The target is trafficking protein particle complex subunit 2-like protein, from Ascaridoidea.

Target sequence: MAICIALIGRDSSPLFVSVYERELHREFDIHMFLYCSLDIVDEKVDGANRSQELYLGPLIADQKFKSFGYVTNTNVKMVLIAEVGNSTLKDQDVRLIFKRLHNAYYSALSNPFYVPGQVMKSRFLEEVAQEVFVR

Starting nanobody, numbered straight along the chain: EVQLVESGGGLVQAGGSLRLSCAASGFTSSLYSVYWYRQAPGKEREWVAAILRDGFTFYADSVKGRFTISRDNSKNTVYLQMNSLKPEDTAVYYCNVYDSDDDDDDEDYWGQGTQVTVSS

This is the structural model for those sequences.
Amino acid sequence: MAICIALIGRDSSPLFVSVYERELHREFDIHMFLYCSLDIVDEKVDGANRSQELYLGPLIADQKFKSFGYVTNTNVKMVLIAEVGNSTLKDQDVRLIFKRLHNAYYSALSNPFYVPGQVMKSRFLEEVAQEVFVR
Amino acid sequence: EVQLVESGGGLVQAGGSLRLSCAASGFTSSLYSVYWYRQAPGKEREWVAAILRDGFTFYADSVKGRFTISRDNSKNTVYLQMNSLKPEDTAVYYCNVYDSDDDDDDEDYWGQGTQVTVSS
Repeated sequence: MAICIALIGRDSSPLFVSVYERELHREFDIHMFLYCSLDIVDEKVDGANRSQELYLGPLIADQKFKSFGYVTNTNVKMVLIAEVGNSTLKDQDVRLIFKRLHNAYYSALSNPFYVPGQVMKSRFLEEVAQEVFVR
Repeated sequence: EVQLVESGGGLVQAGGSLRLSCAASGFTSSLYSVYWYRQAPGKEREWVAAILRDGFTFYADSVKGRFTISRDNSKNTVYLQMNSLKPEDTAVYYCNVYDSDDDDDDEDYWGQGTQVTVSS
């Protein structure tokens, strides 16, 4: 199941970083895995002329965690981390999750009081995260 | 009542160092994440560094290697050590606490800011 969702701005700002409540006992390990995953996102973005596809696919995996990546045309990075072993997130499921996260991100940007680079206080982002965690 | 007080700003020559403090009071029983932002005259506020409740840190690309964020839990204080300061670092620096794990309204707490001026 998914255990972490992160949206990181192009300036490396942590716009939204959410760890599933039942996994908080491993929160630091999950944040370390996120950090490593972001390095792979950077390699994929830097190392190629841009693909039309925003979805980066799998990033890294170990015995406990696996991560998936997505980047917007404005270089906002999205990472989904799942626990290995309890259920299989299929590629199409992950793509749909990222589409929902992308839509929620755009909705949060529409708030005229939002300052780019700040933590995103978005009810829609929180709702998407909670739905993904409980599946 | 939650209060955040920034301190430690001042005038410093380029290449110098300052340490900012963000003292927090009024939080009950939970660790919290602290974010530093800065705003230069005529510019939008920008994020600088963050320390999450578990101690994990993030830095803006423009300050990596020069700034270090840390926390002293015994004093409920977060520090931003700023080394190798440049005139471009001149701004009012704000600390911000976001606590999304409580059942409250996801309150967003800000200090009043501390001025950092770096002369060339």

Every structure and every outcome below is computed, not measured; no experiment has checked any of them.

Q: Residue F56 sits in CDR2 of the binder and packs against the target's F28, H31, M32 and Y35. E107, in CDR3, makes only a faint contact with the target's K121. Could F56→G + E107→L give the binder a tighter hold on the target?

A: No, a much looser hold is predicted, and the baseline stays as it is. The model offers no trustworthy placement for this candidate, so its new contacts can't be read. Glycine has no side chain to fill the space of the phenylalanine ring, which may be part of the trouble, but the two changes are not separated.

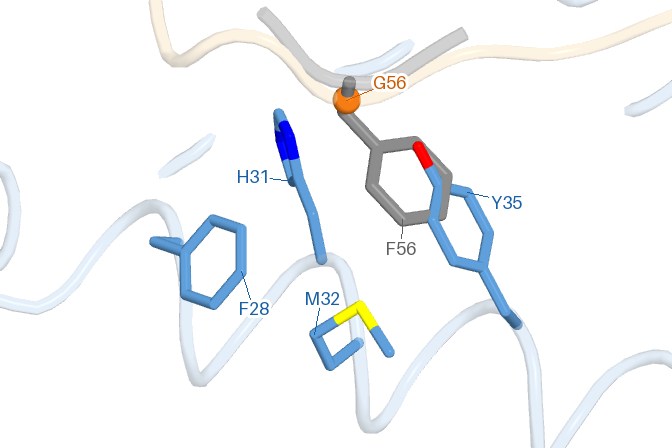
The F56→G change beside the target's F28, H31, M32 and Y35, with the old side chain in gray, the new one in orange and the target's residues in blue. Dashes in these pictures mark polar contacts in a single prediction; the description keeps to bonds found in a majority of the models.

Q: D104, in CDR3, has no steady contact with the target in the baseline. I was wondering whether you might tell me if the D104→Y change makes this binder a weaker binder of the target.

A: Not weaker, just about equivalent by prediction, so the change is not carried forward. Y104 does find partners: the target's S122, R123 and E126. Elsewhere, the binder's D108 gains a salt bridge with K121, while W47 lets go of D11 and D106 loses its backbone hydrogen bond to K121. The gains and losses may roughly cancel.

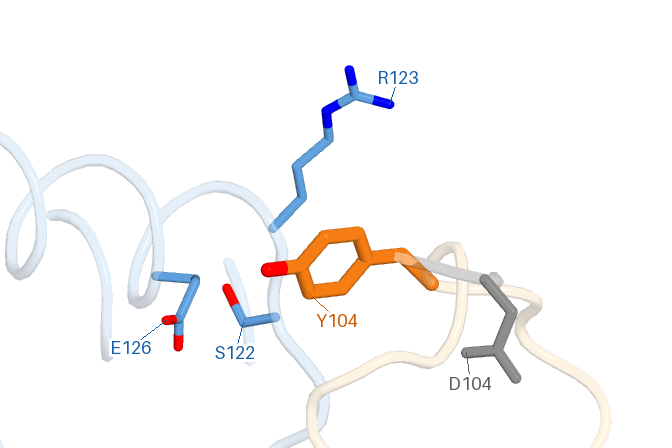
The D104→Y change near the target's S122, R123 and E126, with the old binder laid onto the new pose.

Q: L52, in CDR2, packs on the target's H31. Good or bad for binding: L52→Y?

A: Neither good nor bad, according to the prediction, and the baseline is kept. Y52 still packs on H31 and adds V17. Around it, A60 now packs on D11 and D61 bonds to D11 through its backbone, but E46 comes close to D11, which carries the same negative charge. W47 loses D11, and D106 loses its backbone hydrogen bond to K121. A larger side chain is evidently tolerated here, with its extra contact perhaps offset by those other shifts.

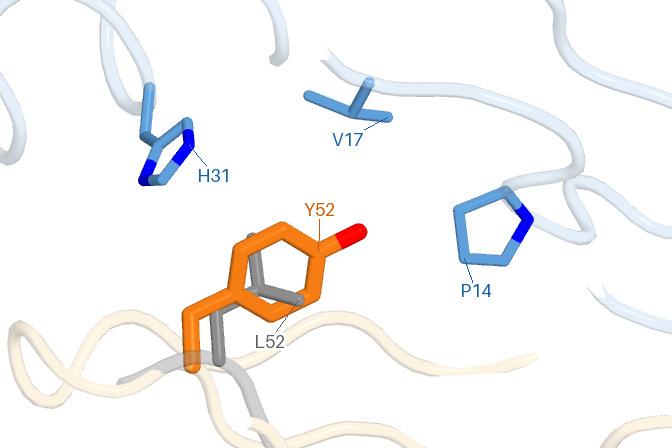
The L52→Y change beside the target's P14, V17 and H31.

Q: F58, near the end of CDR2, packs on the target's P14, and its neighbor Y59 only grazes S12. Should I expect F58→Y + Y59→L to boost binding?

A: No, expect a steep decline, at least in the model. The candidate is set aside. It has no reliable predicted pose, so there are no new contacts to describe. One possible reason is that tyrosine brings a polar hydroxyl to a spot where phenylalanine meets apolar proline, but Y59→L could be just as responsible.

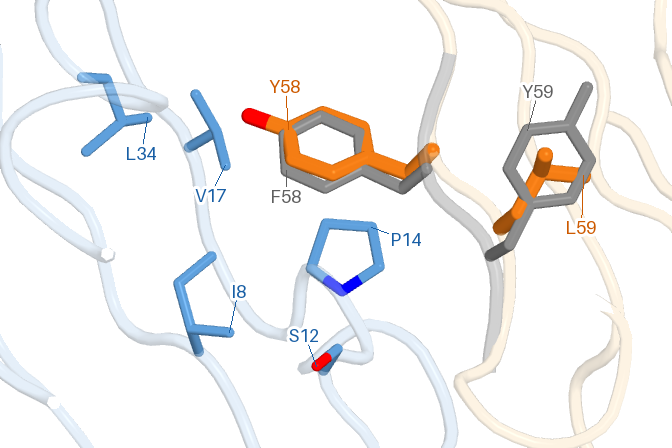
The F58→Y and Y59→L changes near the target's I8, S12, P14, V17 and L34.

Q: Back to L52, which packs on the target's H31 in the baseline. Would L52→S hurt how this binder sticks to the target?

A: Yes, it's predicted to hurt, and badly. The baseline is unchanged. The model can't settle on a pose for this candidate. Because this is a single change, the loss belongs to it alone. Serine is small and polar, so it probably can't replace the apolar bulk of leucine; tyrosine, which is large, held its ground at the same position.

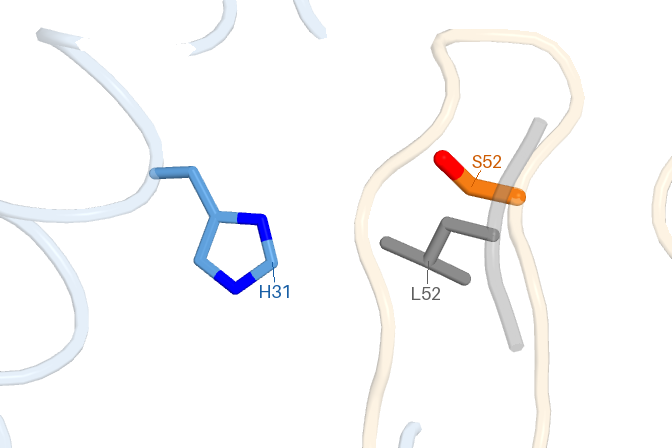
The L52→S change beside the target's H31.

Q: D54, in CDR2, has a mixed role. Its side chain hydrogen-bonds to the backbone of the target's F28 and to H31, and it packs on E27 and F28, yet it sits close to the like charge of E27. F56 packs on F28, H31, M32 and Y35. Does D54→N + F56→N reduce the binder's affinity for the target?

A: Yes, it is predicted to reduce it by a large margin, and neither change is kept. No dependable pose comes out, so the fate of those hydrogen bonds is unknown. Asparagine removes the charge that sits near E27, but any relief does not rescue the pair. Putting a polar side chain in place of F56 is a likely contributor, though the two changes can't be told apart.

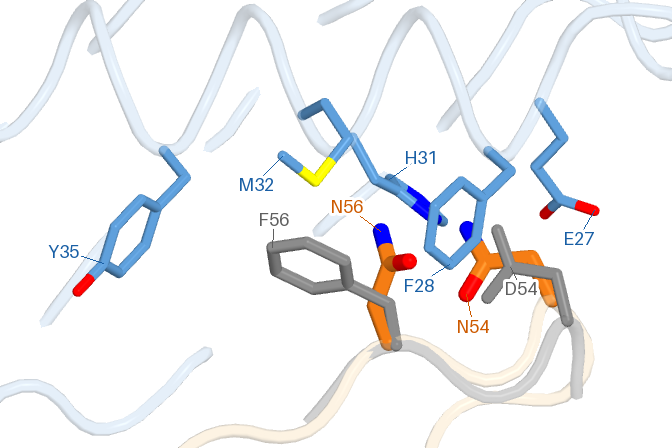
The D54→N and F56→N changes near the target's E27, F28, H31, M32 and Y35, with the candidate laid onto the earlier design's pose.

Q: The binder's own Y35, in CDR1, packs on the target's V119, while F56 fills its usual place against F28, H31, M32 and the target's Y35. Could Y35→S + F56→Y give the binder a tighter hold on the target?

A: No, the hold is predicted to be far looser, and the baseline stands. Again the interface can't be modelled with confidence. Serine gives up the tyrosine ring at position 35, which may cost contact with V119. Tyrosine keeps a ring at position 56 but adds a hydroxyl, so an aromatic ring there was not enough to save this pair.

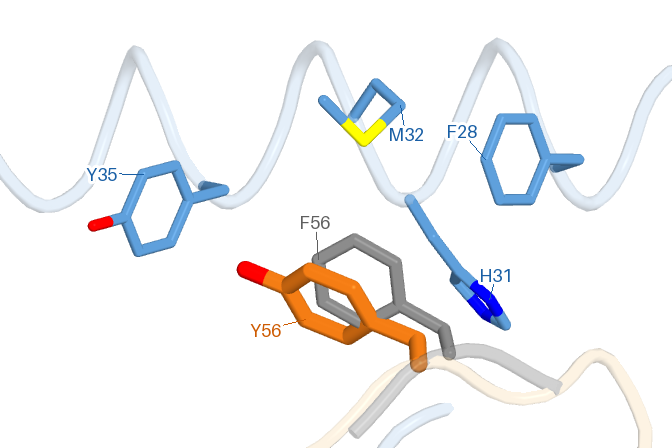
The F56→Y change beside the target's F28, H31, M32 and Y35.

Q: Take the binder's Y35 again, packed on the target's V119, and change it alone. I was wondering whether you might tell me if the Y35→H change makes this binder a weaker binder of the target.

A: Not weaker; stronger, in fact, by prediction. H35 becomes part of the baseline. It packs on both P14 and V119. A50 now packs on P14 as well, and D108 forms a salt bridge with K121. There are costs: Y37 loses its hydrogen bond to the backbone of V119, and D61 loses the one to S12. Histidine is smaller than tyrosine and still has a ring, which may suit this spot, but the contacts alone don't fully explain the gain.

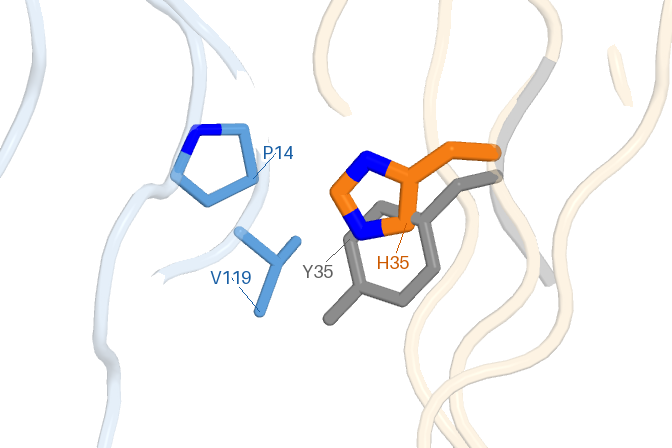
The Y35→H change beside the target's P14 and V119.

Q: F56 still packs on the target's F28, H31, M32 and Y35. D108, in CDR3, hydrogen-bonds to Q118 and forms a salt bridge with K121. Good or bad for binding: F56→M + D108→E?

A: Bad, and strongly so in the prediction; the baseline is untouched. The new contacts can't be judged, as the model isn't sure how this candidate sits. Methionine is apolar but not aromatic, and glutamate keeps the negative charge on a longer side chain. Losing the ring at position 56 may matter, but the pair leaves the blame shared.

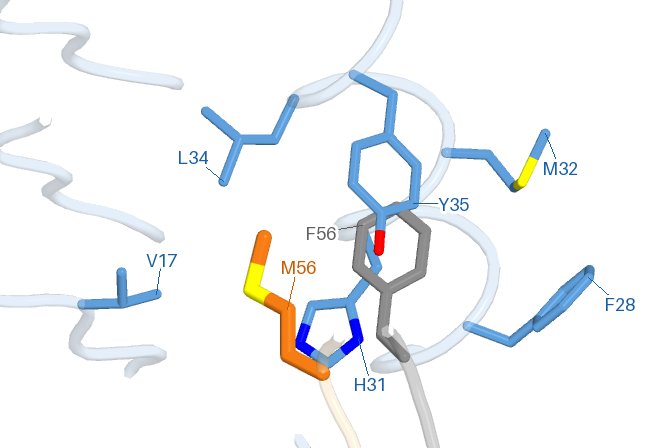
The F56→M change near the target's V17, F28, H31, M32, L34 and Y35.

Q: Now F56, with the same four target partners, is changed together with Y98, a CDR3 residue that packs on the target's V119 and K121. Should I expect F56→L + Y98→H to boost binding?

A: No, expect a large decline in predicted binding. Both changes are dropped. The pose is too uncertain to show what L56 or H98 would touch. Leucine is apolar but lacks phenylalanine's flat ring, so apolar character alone may not satisfy position 56. Y98→H could also be to blame.

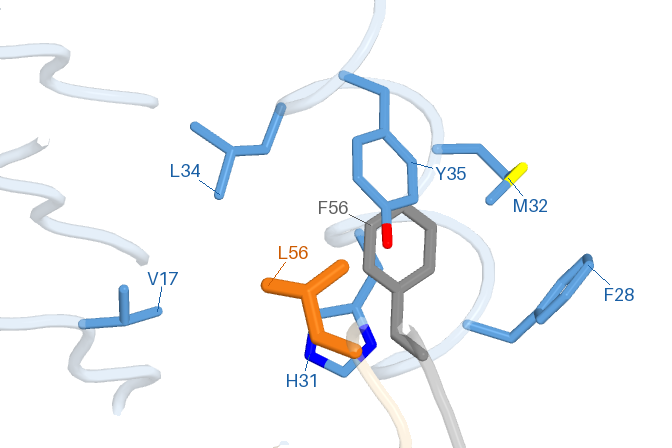
The F56→L change near the target's V17, F28, H31, M32, L34 and Y35.

Q: A50, in CDR2, packs on the target's P14 in the current baseline. Would A50→F hurt how this binder sticks to the target?

A: Yes, it's predicted to hurt a great deal, and alanine stays. No convincing pose is found. As the only change, A50→F accounts for the drop. The likely reason is size: phenylalanine is far bulkier than alanine, and there may be no room for it so close to P14.

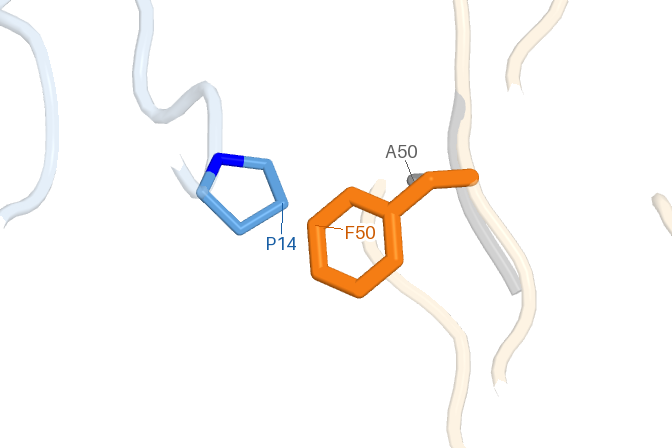
The A50→F change beside the target's P14, with the candidate laid onto the earlier design's pose.

Q: H35 packs on the target's P14 and V119, and Y98 packs on V119 and K121. Does H35→Y + Y98→V reduce the binder's affinity for the target?

A: Yes, the prediction is that it reduces it, plainly but not drastically. The baseline keeps H35 and Y98. This time the contacts can be read: Y35 touches only V119, V98 also keeps only V119, and A50 loses P14. Valine is smaller than tyrosine, which fits the lost contact with K121. Still, the return to Y35 may explain much of the drop, since Y35→H helped on its own.

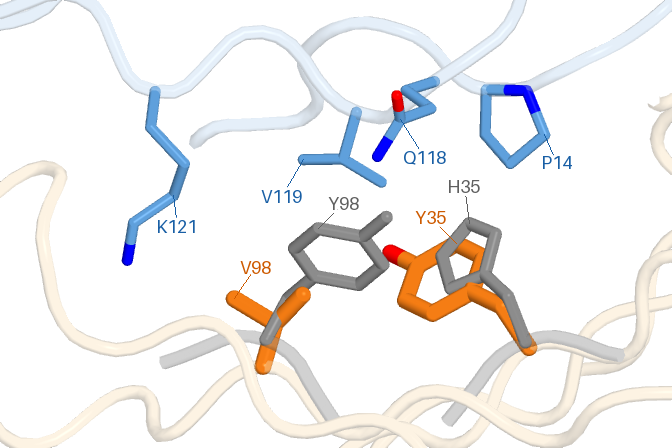
The H35→Y and Y98→V changes near the target's P14, Q118, V119 and K121.

Q: L52 packs on the target's H31, and D104 has no steady partner. Could L52→Y + D104→Y, now made together, give the binder a tighter hold on the target?

A: Yes, a tighter hold is predicted, and both changes join the baseline. Y52 packs on P14, V17 and H31, while Y104 packs on K121 and R123. Y32 also gains a hydrogen bond to the backbone of V17, though A50 loses P14. Two large aromatic side chains add contact at separate places, a plausible reason for the gain. Each change alone had little effect on the earlier baseline, so neither can claim the credit.

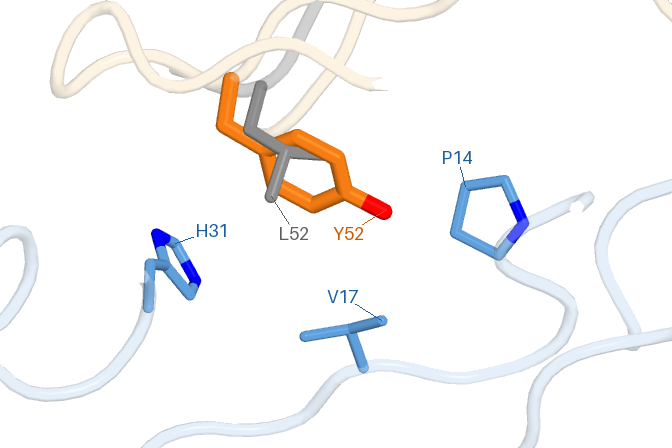
The L52→Y change beside the target's P14, V17 and H31.

Q: In this baseline Y32, in CDR1, hydrogen-bonds to the backbone of the target's V17, and Y52 packs on P14, V17 and H31. I was wondering whether you might tell me if the Y32→I + Y52→F change makes this binder a weaker binder of the target.

A: Not weaker; it is predicted to be stronger, and the pair is carried forward. F52 keeps all three of its partners, while I32 has no steady contact. R53 now packs on E27, and D105 gains a backbone hydrogen bond to N111. Phenylalanine lacks tyrosine's hydroxyl, which may suit the apolar P14 and V17, but the two changes are not separated.

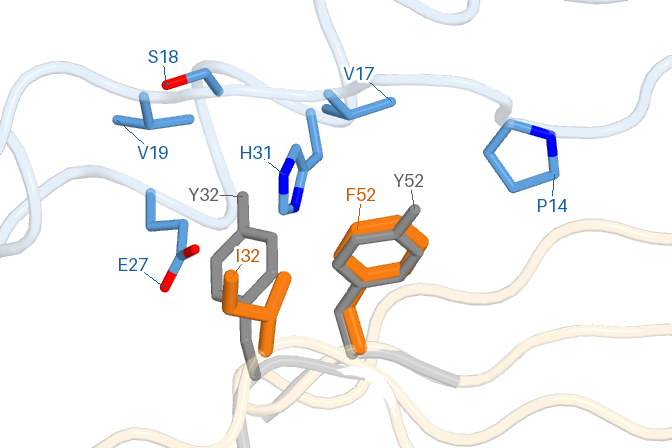
The Y32→I and Y52→F changes near the target's P14, V17, S18, V19, E27 and H31.

Q: R53, in CDR2, packs on the target's L24 and E27 and forms a salt bridge with E27. D105, in CDR3, bonds through its backbone to N111 and to the backbone of K121. Good or bad for binding: R53→K + D105→S?

A: Bad, by a wide margin in the prediction, so the baseline remains. Neither K53 nor S105 keeps a steady contact with the target, and Y104 loses E126. Lysine carries the same positive charge as arginine, yet the salt bridge is gone, so charge alone seems not to secure it. How much each change costs is unclear.

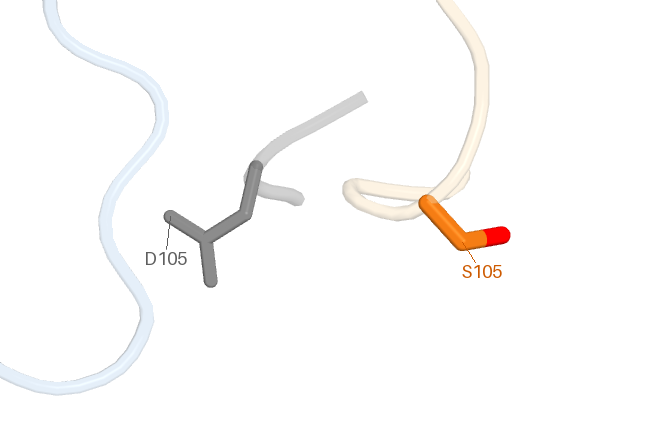
The D105→S change, with the old binder laid onto the new pose and no target residue close enough to be drawn.

Q: F58 packs on the target's P14, and D105 holds its backbone bonds to N111 and K121. Should I expect F58→L + D105→Y to boost binding?

A: No, expect a decline, a plain one by prediction. The baseline is kept. L58 still packs on P14 and adds the target's Y35, but Y105 only brushes R123, and both of D105's backbone bonds disappear. Y104 loses E126 too. The lost backbone bonds are a likely reason, though F58→L may also play a part.

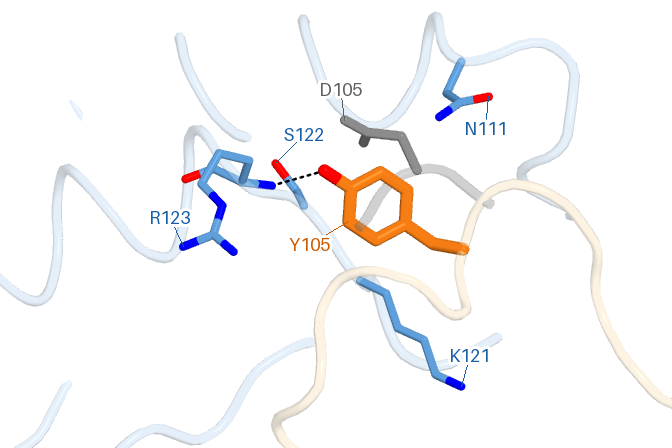
The D105→Y change near the target's N111, K121, S122 and R123.

The best design is therefore the baseline that carries Y32→I, Y35→H, L52→F and D104→Y, and it is predicted to be far better than the start.

Final sequence: EVQLVESGGGLVQAGGSLRLSCAASGFTSSLISVHWYRQAPGKEREWVAAIFRDGFTFYADSVKGRFTISRDNSKNTVYLQMNSLKPEDTAVYYCNVYDSDDDYDDEDYWGQGTQVTVSS

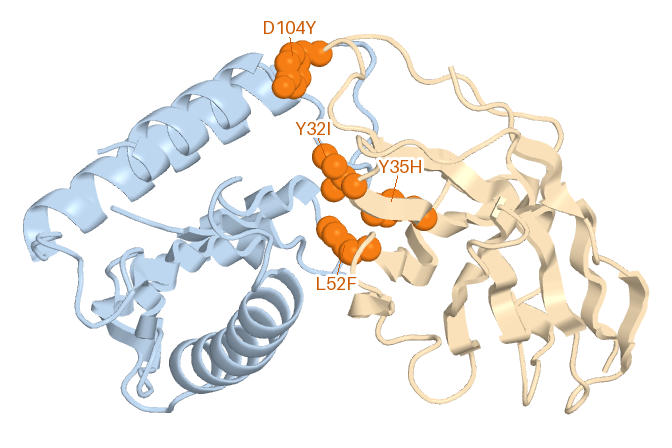
The whole final complex, with the target in pale blue, the binder in pale orange and the side chains that differ from the start shown as orange spheres.

What does this target want from a binder? At position 52, the predictions favor a large, apolar or aromatic side chain against the target's P14, V17 and H31. Phenylalanine is in the best design, tyrosine is accepted, and small, polar serine fails on its own. At position 56, they favor keeping phenylalanine against F28, H31, M32 and the target's Y35. Glycine, asparagine, tyrosine, methionine and leucine all came with large predicted losses, though always beside a second change.

Near P14 and V119, histidine at position 35 is favored over tyrosine, and position 50 should stay small. Phenylalanine at 58 also looks worth keeping against P14, with less certainty.

Charge matters at two places. Arginine at 53 pairs with the target's E27, and its swap to lysine came with a large predicted loss, though not alone. Acidic residues suit K121: in the best design, D102 and D108 both form salt bridges with it. Nearby, tyrosine at 104 reaches K121, S122, R123 and E126, and tyrosine at 98 packs on V119 and K121. D105 is best left alone, since both candidates that changed it lost its backbone bonds and were predicted to be worse.

What to avoid, then, is a small polar residue at 52, bulk at 50, and casual changes at 56 or 105.